# Swapping side chains on a minibinder for GrlR

A proline sits on a loop of our target, flanked by threonine and leucine, beside strands bearing methionine and charged side chains. The target is the type III secretion system negative regulator GrlR from an unclassified Bosea, and the binder is a helical protein of 73 residues.

Target: MSVQAGTYRASFMTPLGAGTGVIVIQEGKARGGDSAMMYVGTYEEDDSSISAILTVTRHSNTPGIQSVFGVDNITAQFRGQVNGSLIELRGSSPQAPGIEMRATLTRLAD

Starting binder: MREYLKKKLKKIRKGKRKLQKKFNYYMDKLIEVEREGGNEEEEEILQEKQKKIQIEFRKLHAEEKKVEKLLAQ

Predicted complex (target, then binder):
Amino acid sequence: MSVQAGTYRASFMTPLGAGTGVIVIQEGKARGGDSAMMYVGTYEEDDSSISAILTVTRHSNTPGIQSVFGVDNITAQFRGQVNGSLIELRGSSPQAPGIEMRATLTRLAD
Amino acid sequence: MREYLKKKLKKIRKGKRKLQKKFNYYMDKLIEVEREGGNEEEEEILQEKQKKIQIEFRKLHAEEKKVEKLLAQ
Repeated sequence: MSVQAGTYRASFMTPLGAGTGVIVIQEGKARGGDSAMMYVGTYEEDDSSISAILTVTRHSNTPGIQSVFGVDNITAQFRGQVNGSLIELRGSSPQAPGIEMRATLTRLAD
Repeated sequence: MREYLKKKLKKIRKGKRKLQKKFNYYMDKLIEVEREGGNEEEEEILQEKQKKIQIEFRKLHAEEKKVEKLLAQ
């Protein structure tokens, strides 16, 4: 089952907090952001599985907004499953040890 | 002093891992409830349990940062 190219709402959460963003995925590349962070990276798929590596960097010094990983400017690794128009992911980063993110991507083209 | 701080850091990180596992458990339950058509009462209970875990996790995370800073001196 292959992932559909498109624009997705990303909903993500760690024990530190939650956030939402927008991410465009196409042809093994991912780009997106939220009110403070930019995401850039790549993904690979194998059957219904997906893996990705994203860099997450701050693009704005918005007061009071902090990364749900608790650290700015990180590289995060994600693994997960594609379920139709939904992609469910788990993520972690060596810059934020001991924190795991849960993320759900929902295709906005609906 | 450094041995004490390293021991404290190990305990904090173990606690964070336990809280992360509990957080994941309630997240999985929330996903399951939503797949079954949703249930406002059950979702609220699970979200409250997650909120309590987040409060404890943030405390340990802050303490971890303080200990790491002391070890870096």

All structures and outcomes here are a model's predictions, unverified by experiment. Each candidate makes swaps in the binder and is compared with the parent sequence, the best design so far.

## 1. Q20M+F23K

Q: What do Q20M+F23K do in helix 1?

A: They are predicted to be severely damaging. In the parent, Q20 hydrogen-bonds to the backbone of target E100, while F23 covers target M13, T14 and P15. The candidate cannot be placed reliably. Plausibly, methionine forfeits the bond and lysine brings charge onto a greasy patch.

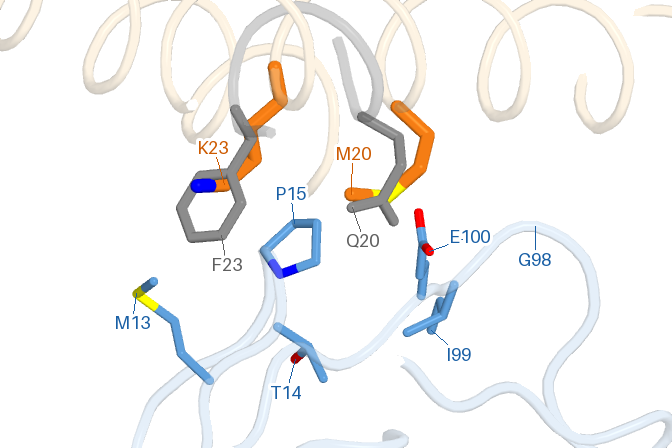
Q20M+F23K near target M13, P15 and E100, with old side chains gray, new ones orange and target residues blue. Each close-up shows one of several predicted models, with close polar atoms joined by dashes; only those that persist from model to model count as bonds in the text.

## 2. K16Y+R58L

Q: How does K16Y+R58L, one swap per helix, fare?

A: It is far less likely to bind, by the model, and its position is uncertain. Binder K16 only grazes target P97, G98 and I99, but R58 donates a hydrogen bond to the backbone of target L16. Leucine's side chain cannot, though the bulky tyrosine could also be responsible.

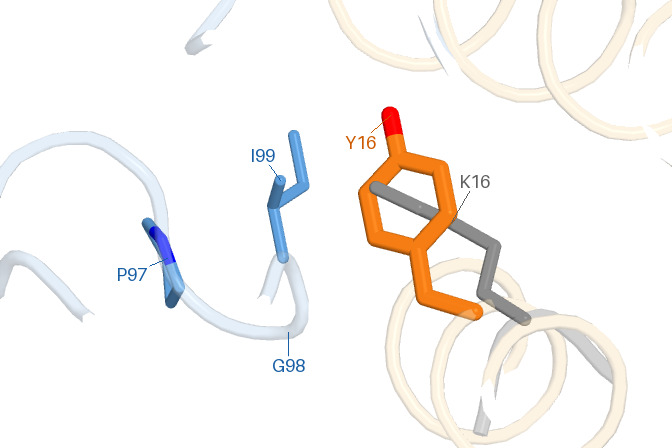
K16Y beside target P97, G98 and I99.

## 3. F23D+R58E

Q: What about the acidic pair F23D+R58E?

A: The predicted effect is strongly deleterious, with no dependable pose. Aspartate is a poor substitute for a ring against target M13 and P15, and glutamate cannot donate arginine's bond to the target L16 backbone.

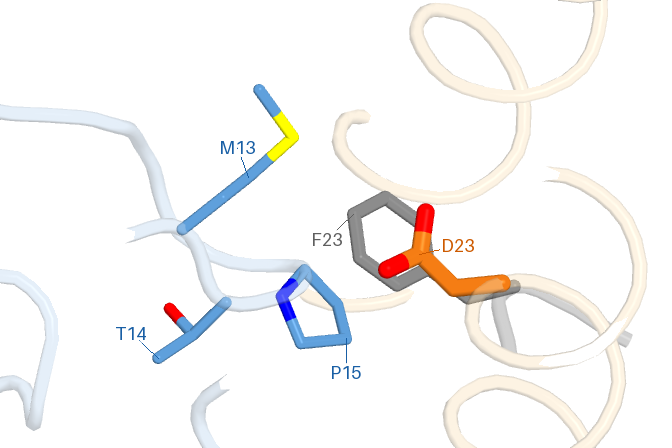
F23D by target M13, T14 and P15, with the candidate overlaid on the parent's pose.

## 4. M27K+Q54R

Q: And the basic pair M27K+Q54R?

A: This candidate is less likely to bind, by the model. In helix 2, R54 keeps glutamine's bond to the target T14 backbone, adds one to P15 and reaches G17. In helix 1, K27 retains methionine's contact with target M13 but loses R102. Repulsion between lysine and that arginine may outweigh the gains.

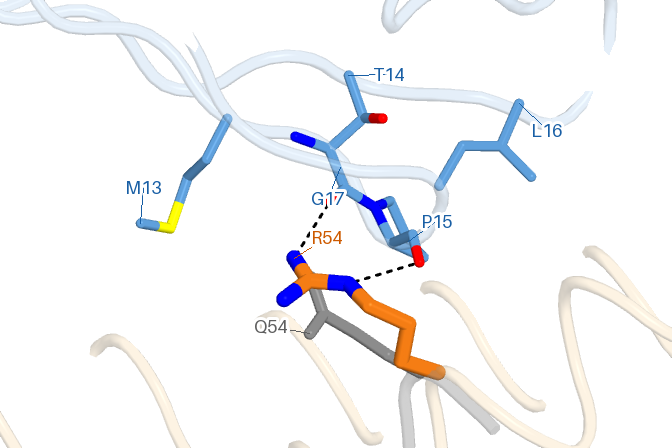
Q54R alongside target residues M13 to G17.

## 5. D28A+Q54D

Q: What happens with D28A+Q54D?

A: The swaps are predicted to be highly damaging, and the binder adopts a different pose. D28's salt bridge to target R102 disappears, and A28 rests against target M13. Position 54 leaves target T14 and P15 for L86 and T106. Removing polar anchors from both helices may let the binder slip.

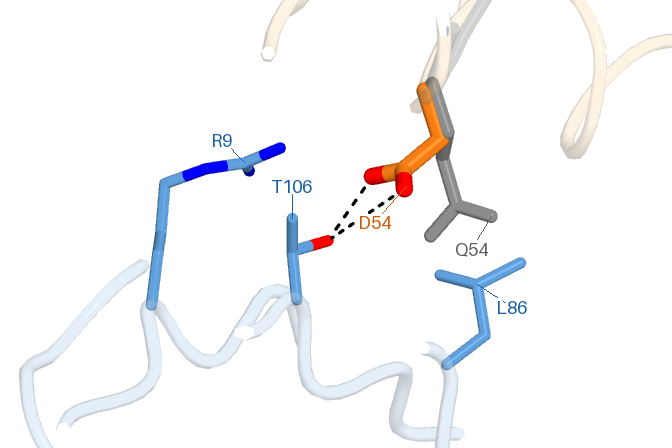
Q54D near target R9, L86 and T106, with the parent overlaid on the new pose.

## 6. K16R+F57M

Q: How do K16R+F57M compare with the parent?

A: Binding is much less likely, by the model. Binder R16 gains a hydrogen bond to the backbone of target P97. However, F57 in helix 2 spans target P15, L16 and I99, and methionine misses I99. A broad ring may fill this hydrophobic spot better than a flexible chain.

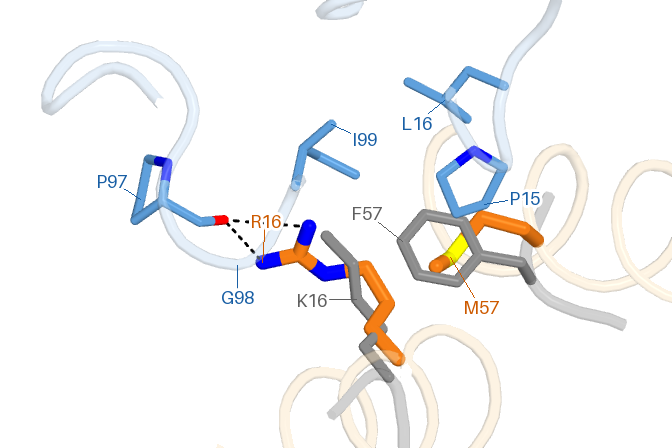
K16R+F57M with target P15, L16, P97 and I99.

## 7. Q54I+F57I

Q: What do Q54I+F57I do in helix 2?

A: They are predicted to be very deleterious, and no reliable arrangement emerges. Isoleucine cannot make Q54's bond to the target T14 backbone, and its short, branched shape may not cover target P15, L16 and I99 as F57 does.

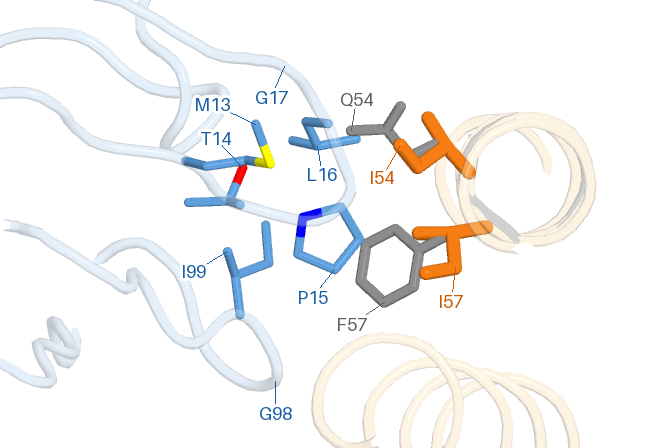
Q54I+F57I near target T14, P15, L16 and I99, with the candidate overlaid on the parent's pose.

## 8. R17K+I31M

Q: What comes of R17K+I31M in helix 1?

A: The pair is predicted to be strongly beneficial. Binder position 17 makes no lasting contact with either side chain. I31 only brushes target R102, whereas the longer methionine settles against it, perhaps along the arginine's hydrocarbon stem. That is a plausible explanation, though neither swap is tested alone. Both enter the parent sequence.

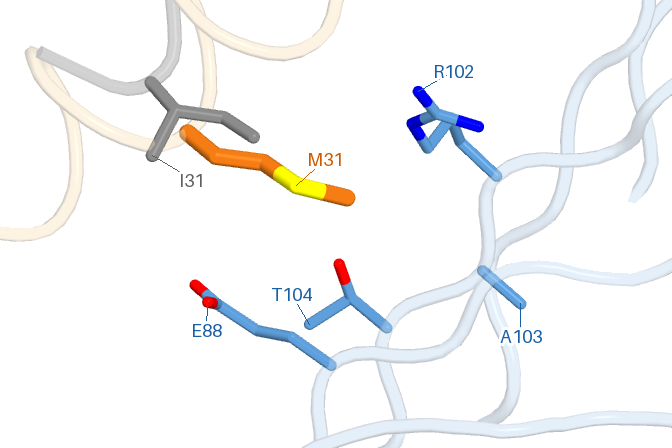
I31M beside target E88, R102 and T104.

## 9. Q20L+E64A

Q: How does the updated parent respond to Q20L+E64A?

A: The model predicts heavy damage. Q20 lies against target P15, I99 and E100 and bonds to the E100 backbone; leucine keeps only P15. Position 64 in helix 2 stays clear of the target, and binder M31 picks up target E88. Losing glutamine's contacts seems the likelier cause.

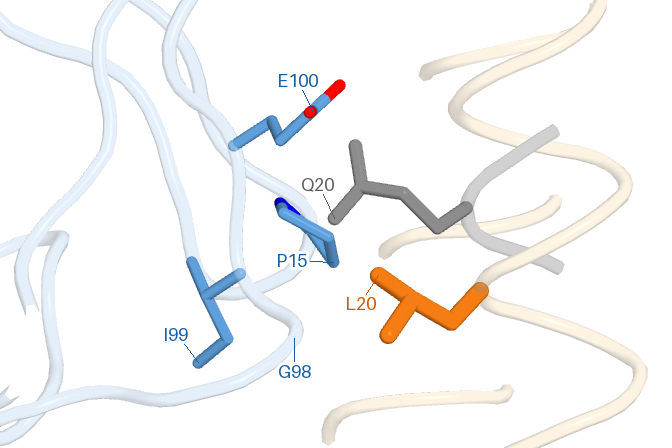
Q20L near target P15, I99 and E100.

## 10. Q20R+F23E

Q: What follows from the charged swaps Q20R+F23E?

A: The candidate is far less likely to bind, by the model, which finds no convincing placement. Arginine may be too long to reproduce Q20's bond to target E100, and glutamate would put charge where F23 meets target M13 and P15.

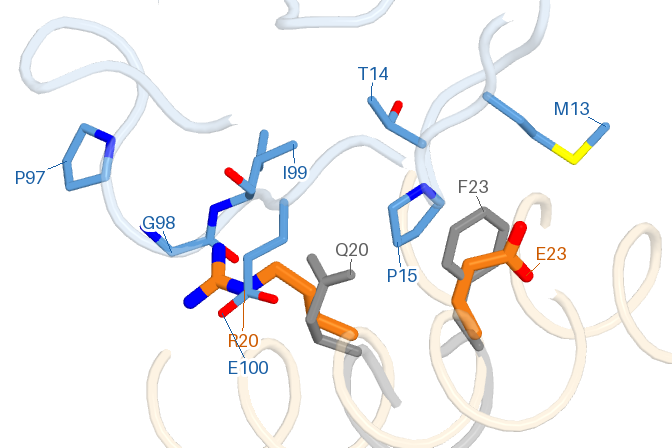
Q20R+F23E near target M13, P15 and E100, with the candidate overlaid on the parent's pose.

## 11. F23L+N24H

Q: What about the neighbouring swaps F23L+N24H?

A: They are predicted to be tolerated, with little net change. L23 loses target T14 but keeps M13 and P15, suggesting that an aliphatic side chain can serve here. H24 contacts target E100 and R102 without asparagine's bond to E100. Binder Q20 gains a bond to the target G98 backbone, while M31 loses target R102. The parent stays.

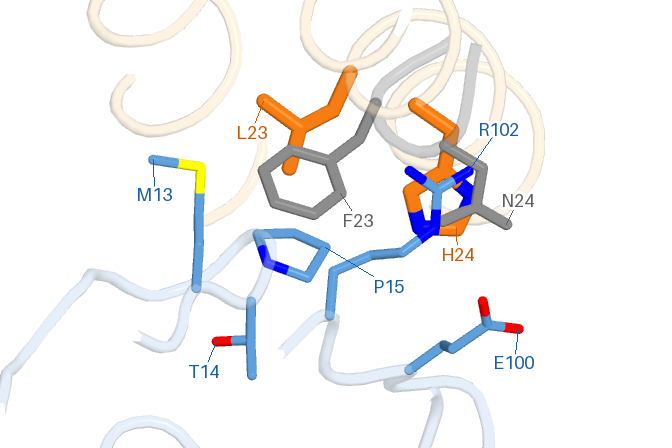
F23L+N24H with target M13, P15, E100 and R102.

## 12. N24A+F57N

Q: How does N24A+F57N fare?

A: It is predicted to be sharply deleterious, leaving the pose unresolved. Alanine cannot make N24's hydrogen bond to target E100, and the small, polar asparagine at 57 seems ill suited to target P15, L16 and I99.

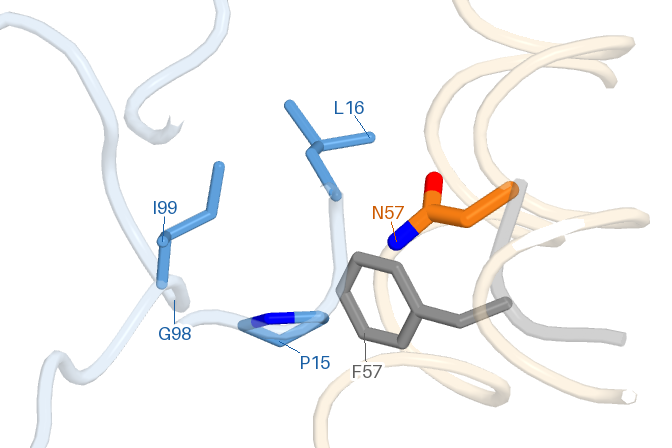
F57N by target P15, L16 and I99.

## 13. D28Y+F57I

Q: What is the effect of D28Y+F57I?

A: Binding becomes much less likely, by the model, and the placement is again unreliable. Tyrosine lacks the charge for D28's salt bridge to target R102, while isoleucine removes the ring beside target L16. Either loss could be responsible.

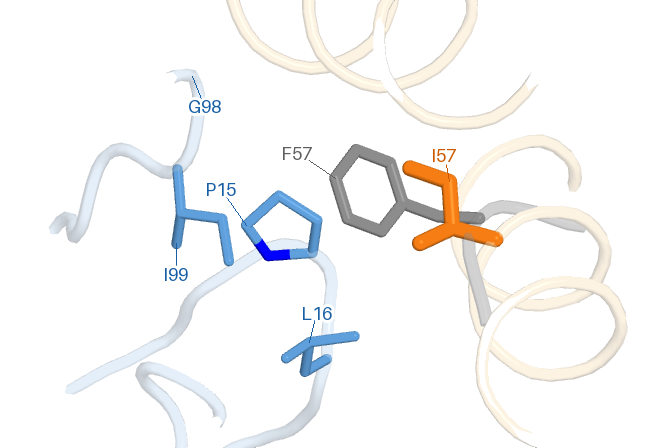
F57I beside target P15, L16 and I99.

## 14. F23Y+F57G

Q: What if both phenylalanines change, as F23Y+F57G?

A: The predicted damage is large. Y23 keeps the ring's contacts and adds a bond to the target T14 backbone, but G57 hardly reaches target P15 and L16. Binder Q54 gains target L16 and G17, and M31 gains target E88, while N24 and M31 stop resting against target R102. The gap left by glycine probably dominates.

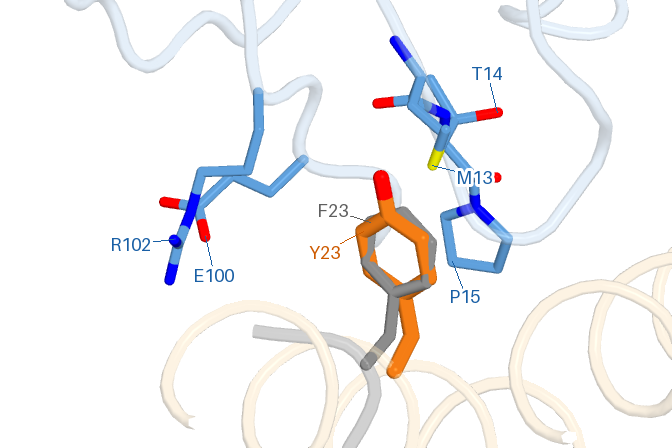
F23Y near target M13, T14 and P15.

## 15. E41R+Q50I

Q: What do E41R+Q50I do in helix 2?

A: They are predicted to be advantageous. Neither original residue contacts the target consistently, nor does R41. I50 skims target M13, and binder M31 now reaches target E88. Extra hydrophobic cover may help, but these small changes do not clearly explain the gain. Both swaps join the parent sequence.

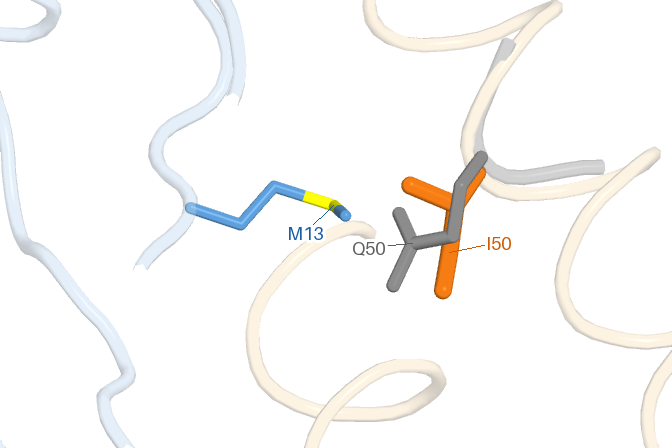
Q50I next to target M13.

## 16. R58K+H61F

Q: How do R58K+H61F, also in helix 2, compare?

A: The prediction is roughly neutral. K58 still lies against target L16 but loses arginine's backbone bond. F61 keeps histidine's contact with L16 and extends to target G70 and I99. Wider packing may offset the missing bond, and the parent is retained.

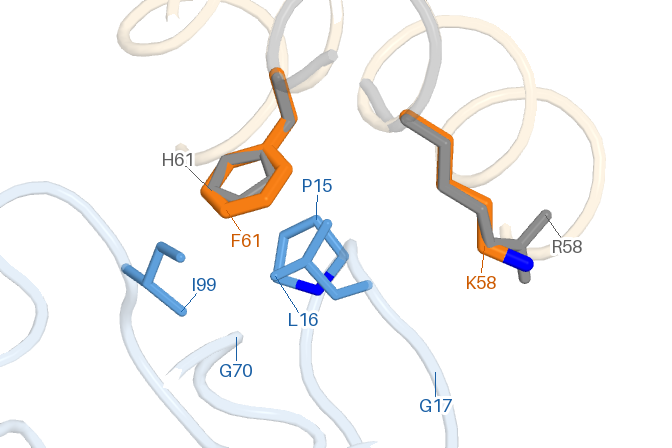
R58K+H61F with target L16, G70 and I99.

## 17. Q20L+Q54H

Q: What happens with Q20L+Q54H?

A: The pair is predicted to be deleterious. H54 preserves the bond to the target T14 backbone and adds contact with L16 and G17. L20 touches target P15 and E100 but loses I99 and the E100 backbone bond. At target R102, binder F23 gains contact and N24 trades packing for a backbone bond. As in candidate 9, losing Q20 is the likelier cause.

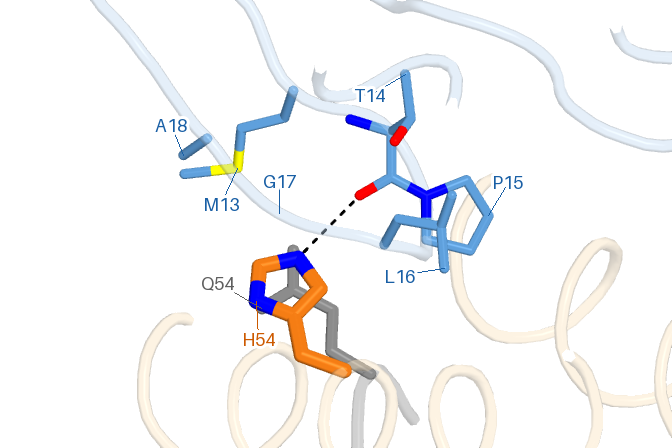
Q54H alongside target residues M13 to A18.

## What GrlR wants from a binder

The best design is candidate 15, carrying R17K+I31M+E41R+Q50I. By the model, it is far more likely to bind than the starting sequence, and its interface is confidently predicted.

Final binder: MREYLKKKLKKIRKGKKKLQKKFNYYMDKLMEVEREGGNEREEEILQEKIKKIQIEFRKLHAEEKKVEKLLAQ

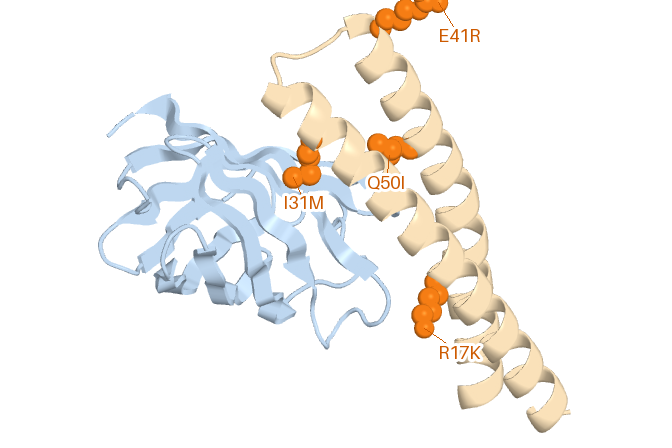
The final complex, with the target pale blue, the binder pale orange and the side chains changed from the start as orange spheres.

Because the swaps come in pairs, individual preferences are inferences. The predictions favor hydrophobic cover around target P15, with binder F23 and M27 against target M13, and binder F57 across target P15, L16 and I99. Leucine at 23 is tolerated alongside N24H, but every candidate replacing F57 fares much worse.

Around this core, they favor hydrogen bonds to the target backbone: binder Q20 to E100, Q54 to T14 and R58 to L16. The last appears dispensable when K58 comes with F61.

Along the strands, they favor complementary side chains: binder N24 bonding to target E100, D28 pairing with target R90 and R102, R35 pairing with target E88, and M31 lying against target E88 and R102.

The predictions argue against charge at binder positions 23 and 27, losing the acid at 28, replacing the glutamine at 20, and giving up the ring at 57.